# Fitting a nanobody to a DUF6303 family protein

An aspartate on one strand of a DUF6303 family protein sits within a cluster of positive charges from the starting nanobody. Nearby, this target offers a hydrophobic patch and backbone groups open to hydrogen bonding. The structures described here are computed rather than measured, as is every judgment that a substitution strengthens, weakens or preserves binding.

Target sequence: MTTYRVVLAQGPRGNWRLFVALPGRVADWPTEEFAGTAIPSVSARAAALGRLGYRLAAGAFWGWDEDSDTAGGVILLAGAEVQPA

Starting nanobody: QVQLVESGGGSVQAGGSLRLSCAASGNTYLLEKMGWFRQGPGKEREGVASIRIYDGSTYYTDSVKGRFTISQDNAKNTIYLQMNSLKPEDTAMYFCAGRSLRDIGQGSLEGFGYWGRGTQVTVSS

The two are predicted to dock like this:
């Protein structure tokens, strides 16, 4: 059973996007953008994955990390395992 | 596995410009961030600039802001560092580094796991 990485990343304006990393070109990765700056809920992420043709792998959960931007602010990232739906 | 190969280093007079390139090969879709580090003689390696591959967001250390520009060409799996207004203190071995998206969600993103061999930049007064 093949799984892929999904990433939920905070963008430069505080906006959120979700993408599934696949072999091939980054420009071709399935991607969803979320409105506003609030962290998308687990159900909102699942809905976005479904629209892209994916679901969380059995037993998978979201893990969080933080990074820094050029102004010293915090940028948040999350990752999980998905499989085709 | 990802391999990173730097090029574009050399010698230049103060005030001059150089453009470094770092080509990535292998499983390049695993890279979420790439960047440039440098190490001068007798100094610790320091971060210079980085770019988040997916959205193009950039970071620069204060000493290079306004002089250096990091950019990417995703079709070529390559990042660039345009270095303008070079100073003698910019003299260093410049390394390309990459961070794997597989590391996201593991509790620490501090380390870059992929490194090139480096390219020398020498700025004479």
């Amino acid at each position: 059973m093949t799984t892929y990485r999904v990433v939920l990343a905070q963008g430069p304006r505080g906006n959120w996007r979700l993408f599934v990393a696949l072999p091939g070109r980054v420009a071709d990765w399935p991607t969803e953008e979320f409105a506003g700056t609030a962290i998308p809920s687990v159900s909102a992420r699942a809905a976005a994955l479904g629209r892209l043709g994916y679901r969380l792998a059995a037993g998978a959960f979201w893990g969080w990390d933080e990074d820094s931007d050029t102004a010293g602010g915090v940028i948040l990232l999350a990752g999980a395992e998905v499989q085709p739906a | 596995q990802v391999q990173l190969v730097e090029s574009g280093g050399g010698s230049v007079q103060a005030g001059g410009s150089l453009r470094l390139s770092c080509a990535a090969s292998g499983n390049t879709y695993l890279l979420e961030k790439m960047g440039w580090f440098r190490q001068g003689p007798g100094k610790e390696r320091e971060g210079v600039a980085s770019i988040r591959i997916y959205d193009g967001s950039t970071y620069y250390t204060d000493s290079v802001k306004g002089r250096f520009t990091i950019s990417q060409d995703n079709a070529k799996n390559t990042i660039y560092l345009q270095m303008n207004s070079l100073k003698p203190e910019d003299t260093a071995m410049y390394f390309c580094a990459g961070r794997s998206l597989r590391d996201i969600g593991q509790g620490s993103l501090e380390g870059f796991g992929y490194w090139g061999r480096g390219t020398q930049v020498t700025v004479s007064s």

That aspartate, the target's D67, forms salt bridges with binder residues K33, R52 and R99. Among the binder's recognition loops, CDR1 and CDR2 lay tyrosines against the target, while the backbone of CDR3 hydrogen-bonds to target R5 and D65.

Every substitution is in the binder. Each mutant is built from and compared with the reference, meaning the best design so far.

## Y to W at position 54

In CDR2, Y54 rests against the target's F19. With tryptophan in its place, predicted affinity rises, and the mutant becomes the reference.

W54 keeps that contact and also reaches target V7 and A9, suggesting that the larger ring covers more of the hydrophobic patch. Binder T58 also gains a backbone hydrogen bond to target T70.

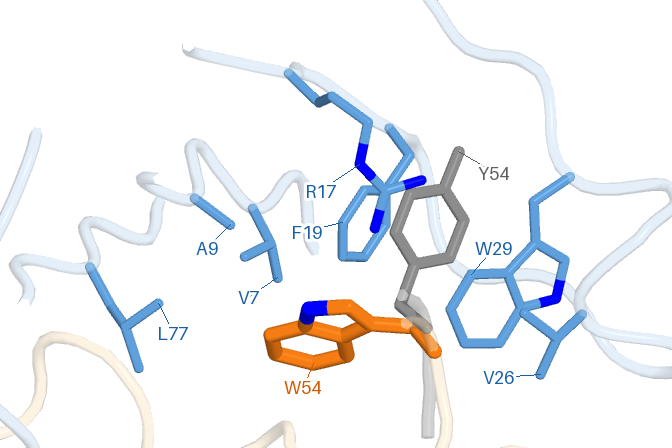
Y to W at position 54, with the old side chain gray, the new one orange and target residues, including V7, A9 and F19, blue. Here and below, any dashes link polar atoms that lie close in one sampled model; the text counts only contacts that most of the models share.

## L to S at position 109

L109 in CDR3 lies against the target's D65. The calculation favors serine here, and the substitution is carried forward.

S109 has no steady target contact. Binder R102 gains a salt bridge to target E81, while binder R99 loses its bridge to D67 and binder Q106 its backbone bond to D65. Removing a greasy side chain from beside a charge may let the loop settle differently.

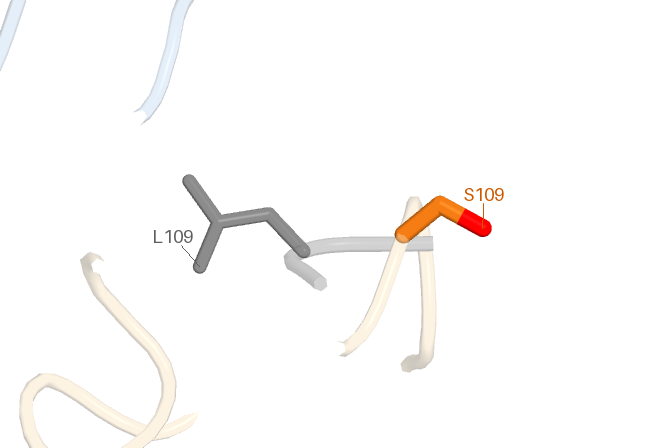
L to S at position 109, with the old binder laid onto the new pose and no target residue near enough to draw.

## W to Y at position 54, S to G at 57 and R to S at 102

In the reference, W54 touches target V7, F19 and L77, S57 grazes target D69 and T70, and R102 pairs with target E81. Changed together, they give a mutant that ranks worse and is set aside.

Y54 contacts target A9 and F19, G57 has no lasting partner, and S102 only brushes target R5. The smaller ring and the missing salt bridge could both contribute, but their effects cannot be separated.

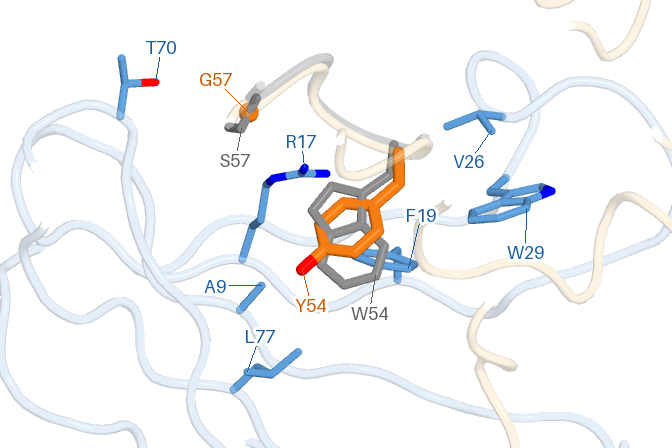
W to Y at position 54 and S to G at position 57, near target A9, F19, T70 and L77.

## D to N at position 55

D55 in CDR2 makes only glancing contact with the target's R17. Predicted affinity is lower with asparagine, so aspartate stays.

N55 has no steady contact. Binder R52 loses its hydrogen bond to the backbone of target S68, although binder E32 also ends its like-charge approach to D67. The negative charge at 55 may offer a useful attraction to R17 even without a salt bridge.

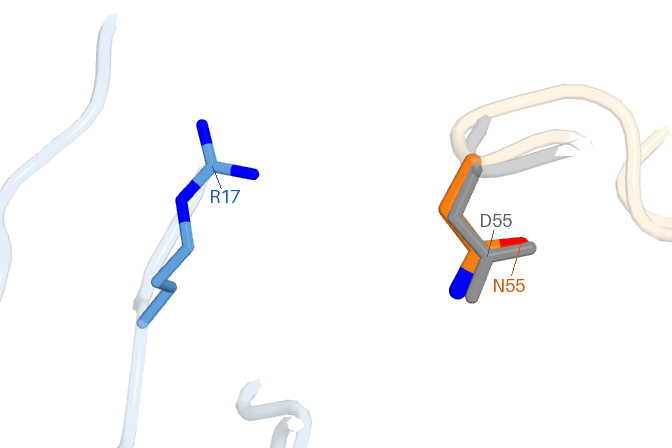
D to N at position 55, beside target R17.

## R to D at position 52

R52 in CDR2 forms a salt bridge with target D67 and a hydrogen bond to the backbone of target S68. Reversing its charge makes predicted affinity fall sharply, and the reference stands.

The mutant cannot be placed on the target with confidence. A plausible reason is that aspartate gives up arginine's interactions and brings a negative charge toward D67.

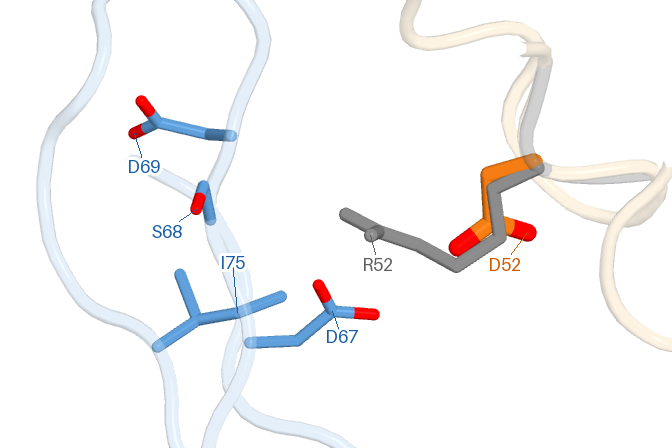
R to D at position 52, laid onto the reference pose near target D67 and S68.

## R to Y at position 102

R102 in CDR3 pairs with the target's E81. Tyrosine leaves predicted affinity about the same, and the reference keeps arginine.

Y102 lies against target R5 and E81. Packing by the ring may make up for the lost salt bridge.

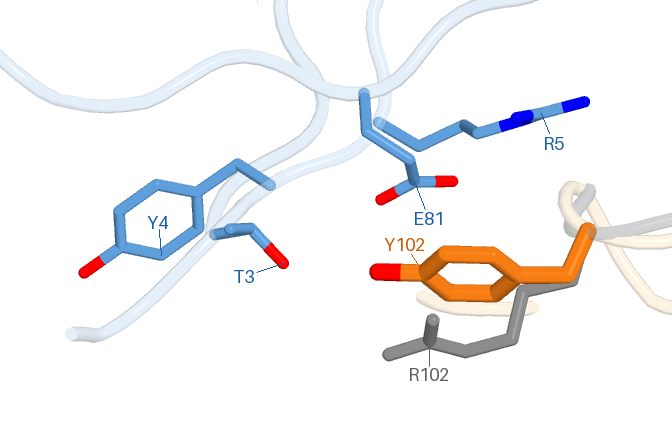
R to Y at position 102, with target R5 and E81.

## Y to I at position 29

The binder's Y29, in CDR1, sits against target L22 and P23. Isoleucine is strongly disfavored by the calculation and is not kept.

I29 touches the same residues, so the contacts do not explain the drop. Perhaps a flat ring fits against the proline better than a branched side chain does.

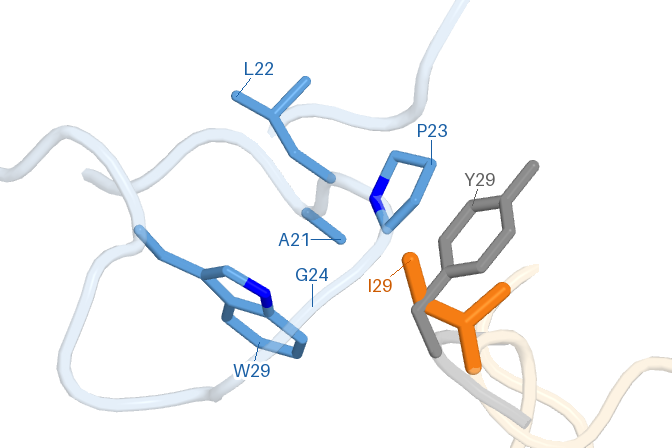
Y to I at position 29, beside target L22 and P23.

## G to S at position 105

G105 in CDR3 hydrogen-bonds through its backbone to the target's D65. The serine mutant ranks worse, so glycine remains.

S105 rests on target G63 instead of bonding to D65, and binder I104 loses its backbone bond to target R5. Binder L101 gains packing on R5 and binder G107 a backbone bond to D65, apparently without making up the difference. Even a small side chain may displace this stretch of loop.

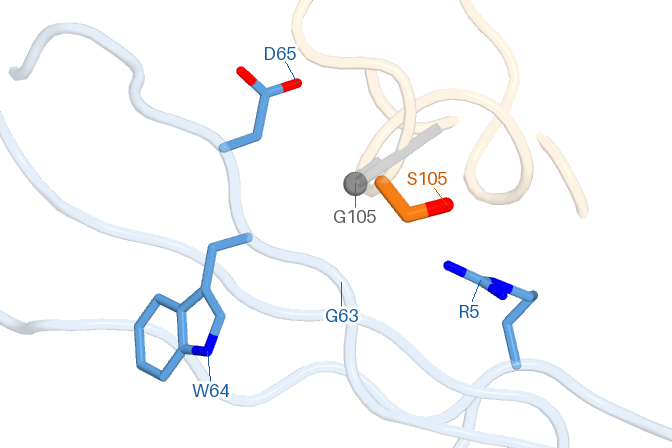
G to S at position 105, with target R5, G63 and D65.

## R to N at position 52

Neutral, polar asparagine replaces the arginine that holds target D67 and the backbone of S68. Predicted affinity is far lower, and R52 stays.

No reliable binding geometry emerges. Since asparagine adds no negative charge, the loss of arginine's reach and positive charge is a likelier explanation than repulsion alone.

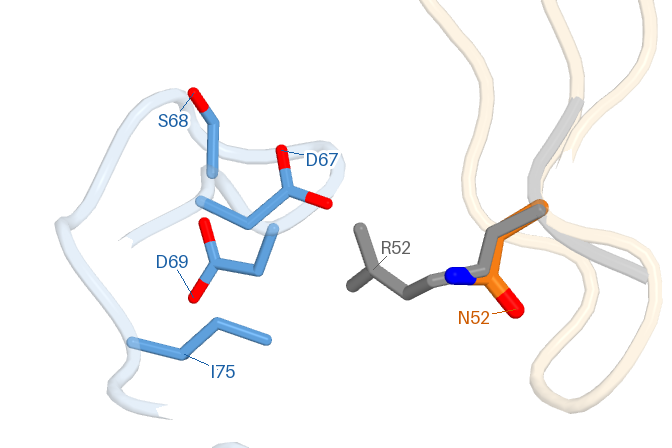
R to N at position 52, laid onto the reference pose near target D67 and S68.

## R to D at position 102

Aspartate reverses the charge of R102, the salt-bridge partner of target E81. Predicted affinity falls, leaving the reference unchanged.

D102 merely skims target R5. Unlike tyrosine, it seems to offer little packing in exchange for the bridge.

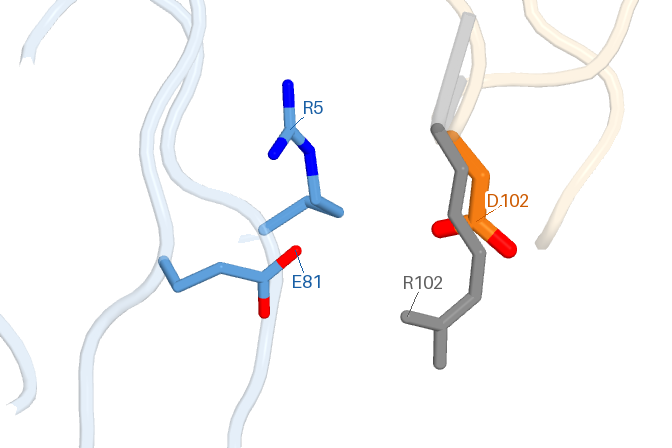
R to D at position 102, with target R5 and E81.

## L to F at position 101

L101 in CDR3 sits loosely near target R5, V7, A21 and W29. The phenylalanine mutant ranks better and becomes the reference.

F101 packs against all of these plus target F19, and its backbone hydrogen-bonds to R5. The ring probably fills space that leucine leaves open. Neighboring contacts shift too: binder Y29 gains packing on target Y4 and binder R52 on D67, while binder W54 loses target V7 and L77, and binder I104 loses V7.

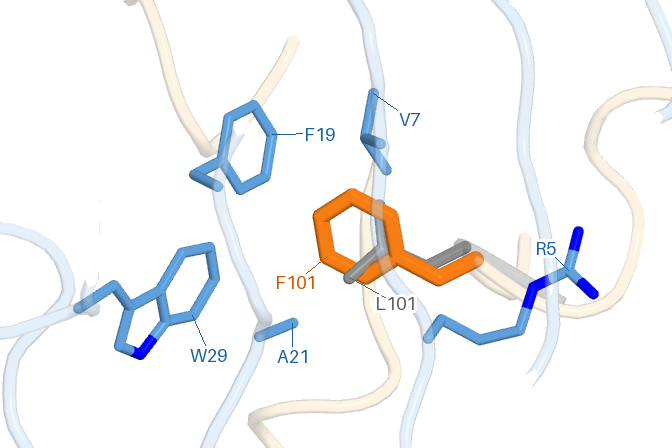
L to F at position 101, among target R5, V7, F19, A21 and W29.

## R to G at position 52

R52 now lies against target D67 and I75, besides making its salt bridge and hydrogen bond. Cutting it back to glycine is heavily disfavored by the calculation, and arginine is retained.

The modelled complex is too uncertain to interpret. As with aspartate and asparagine, the likely cost is the loss of a long, positively charged anchor.

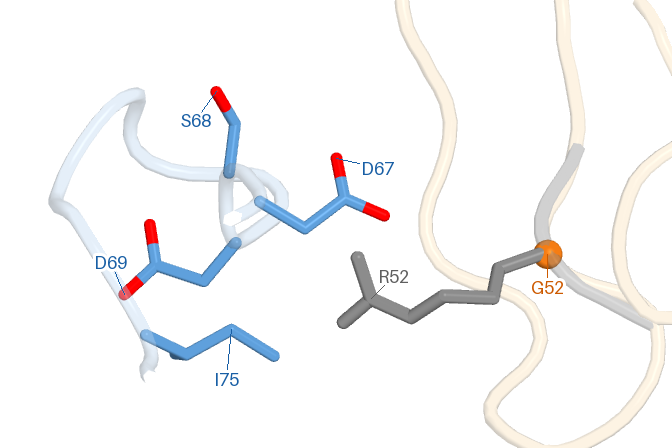
R to G at position 52, laid onto the reference pose near target D67, S68 and I75.

## D to E at position 55

Glutamate keeps the charge of D55, which just reaches target R17, and adds a carbon. Predicted affinity is lower, so the substitution is dropped.

E55 still only grazes R17. Binder I104 regains target V7, but binder Y29 and R52 lose their packing on target Y4 and D67, respectively. Together with the asparagine result, this suggests that both length and charge matter, though the local contacts do not show why.

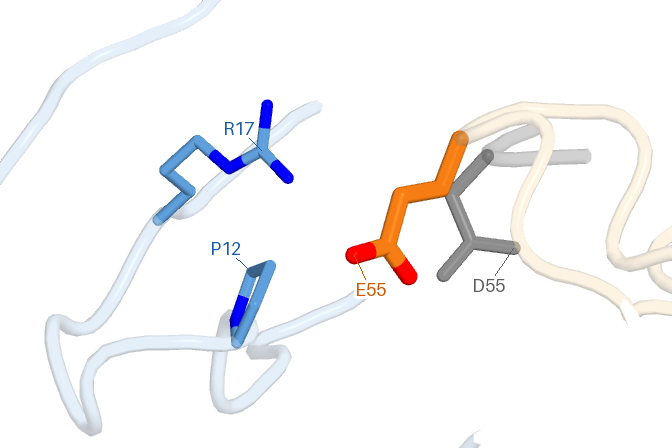
D to E at position 55, near target P12 and R17.

## R to H at position 99, F to V at 101 and G to I at 105

In CDR3, R99 now forms a salt bridge with target D65, F101 covers the hydrophobic patch, and the G105 backbone bonds to D65. The combined mutant ranks far worse and is discarded.

It has no dependable placement on the target. Lost charge, reduced packing and crowding at 105 are all possible causes, and none is isolated here.

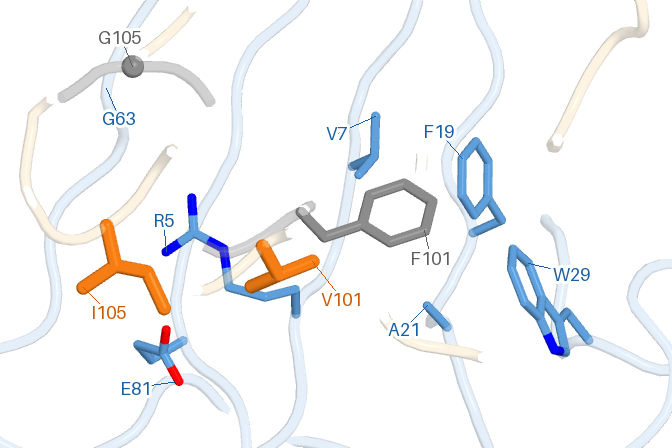
F to V at position 101 and G to I at position 105, laid onto the reference pose near target R5, F19, W29 and G63.

## G to S at position 105, alongside F101

Serine again replaces the glycine whose backbone bonds to target D65, this time in a reference carrying F101. Predicted affinity falls steeply, and G105 stays.

S105 makes only faint contact with target R5, G63 and G79. The D65 bond disappears, as do the backbone bonds from binder F101 and I104 to R5 and the packing of binder R52 on D67. The penalty may be larger now because displacing the loop also disturbs F101.

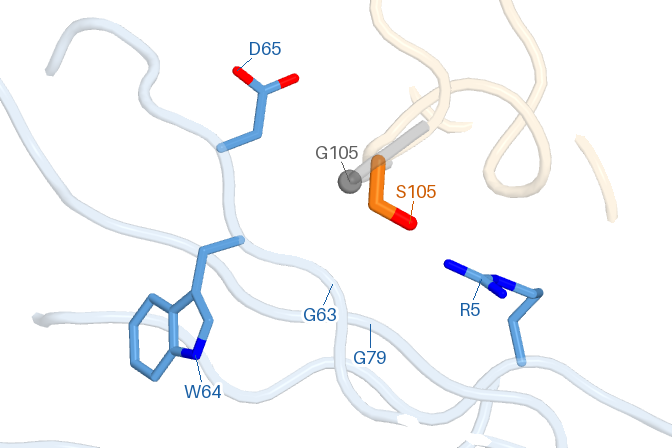
G to S at position 105, with target R5, G63, D65 and G79.

## S to G at position 57, Q to R at 106 and G to T at 107

S57 brushes target T70, Q106 brushes target R5, and G107 has no steady partner. With all three substituted, predicted affinity is higher, and this mutant becomes the reference.

R106 packs against target E81 and forms a salt bridge with it, despite approaching the positive R5. G57 still grazes T70, T107 lightly touches D65, and binder S109 gains a hydrogen bond to the backbone of target E66. The new bridge is an appealing explanation, but the gain can only be credited to the set.

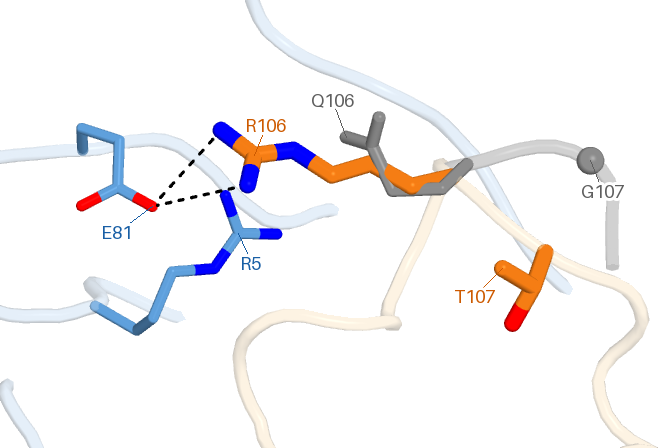
Q to R at position 106 and G to T at position 107, with target R5 and E81.

## R to D at position 102, alongside R106

R102 now bonds to the backbone of target T3 and lies against R5, as well as pairing with E81. Aspartate ranks about level with it, and the reference is unchanged.

D102 sits near the like-charged E81, so its own contacts do not explain the tolerance. Binder R106 may now satisfy E81, softening a substitution that was disfavored earlier.

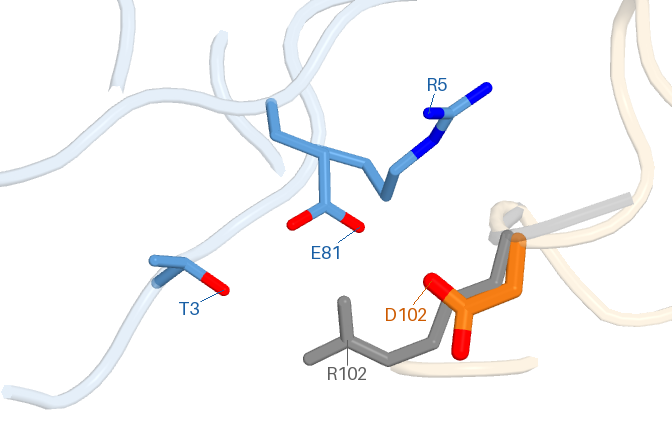
R to D at position 102, with target T3, R5 and E81.

## G to R at position 105

Arginine puts a long, positive side chain where the G105 backbone bonds to target D65. The calculation strongly disfavors it, so glycine is kept.

R105 lies against target G63 and loses the D65 bond. Binder I104 loses its bond to target R5 and its packing on target A78, and binder T58 its bond to target T70. Bulk appears to outweigh any attraction to the nearby aspartate.

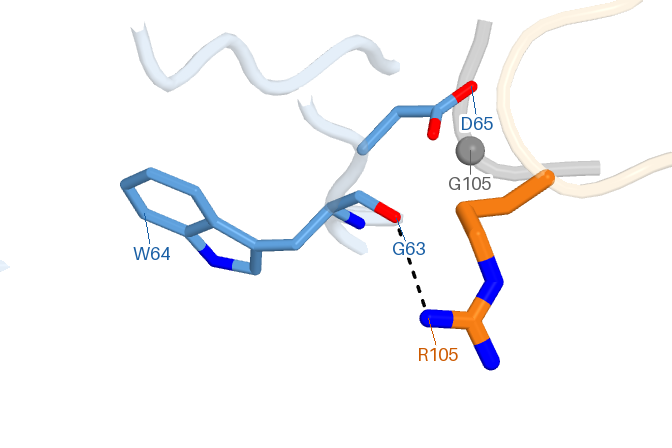
G to R at position 105, beside target G63, W64 and D65.

## G to D at position 105

Aspartate brings a shorter, negative side chain to the same backbone contact with target D65. Predicted affinity is much lower, and the reference holds.

D105 scarcely reaches target G63 and D65, and binder R106 loses its contacts with target E81 and R5. Repulsion may contribute, but neutral and positive replacements also rank worse, pointing to a need for glycine's small size or backbone freedom.

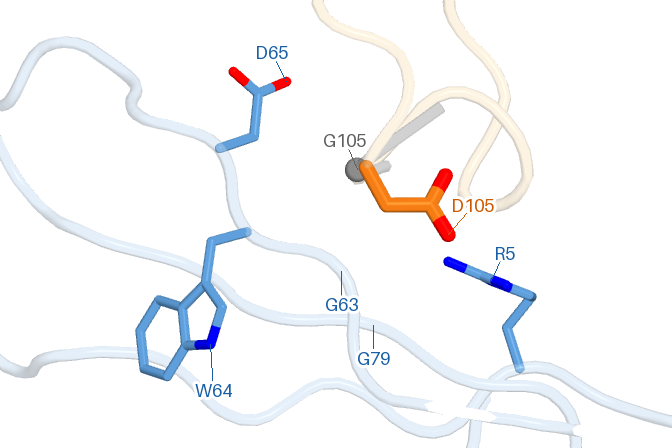
G to D at position 105, with target R5, G63 and D65.

## The resulting design

The best design overall is: QVQLVESGGGSVQAGGSLRLSCAASGNTYLLEKMGWFRQGPGKEREGVASIRIWDGGTYYTDSVKGRFTISQDNAKNTIYLQMNSLKPEDTAMYFCAGRSFRDIGRTSSEGFGYWGRGTQVTVSS

It carries Y to W at position 54, S to G at 57, L to F at 101, Q to R at 106, G to T at 107 and L to S at 109. Its predicted affinity is far higher than the starting nanobody's, and its interface is modelled with confidence.

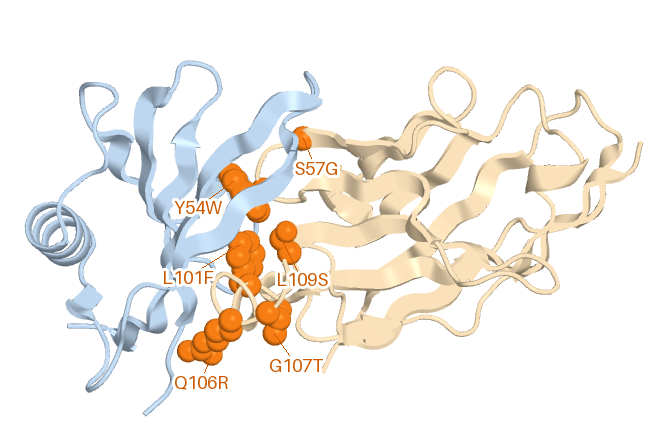
The whole final complex, with the target pale blue, the binder pale orange and side chains that differ from the start as orange spheres.

## What this target wants from a binder

The predictions favor aromatic side chains on the target's hydrophobic surface: binder W54 against A9 and F19, binder F101 among V7, F19, A21 and W29, and binder Y29 against L22 and P23. They strongly favor arginine at binder position 52, facing target D67, and glycine at 105, where the CDR3 backbone runs close to target D65 and R5.

Around that core, they prefer aspartate at binder position 55, serine over leucine at 109, and G57, R106 and T107 as a group. Position 102 is more forgiving, accepting tyrosine and, once that group is present, aspartate.

The changes to avoid, by these predictions, are shortening R52, exchanging the ring of Y29 for isoleucine and adding a side chain at position 105.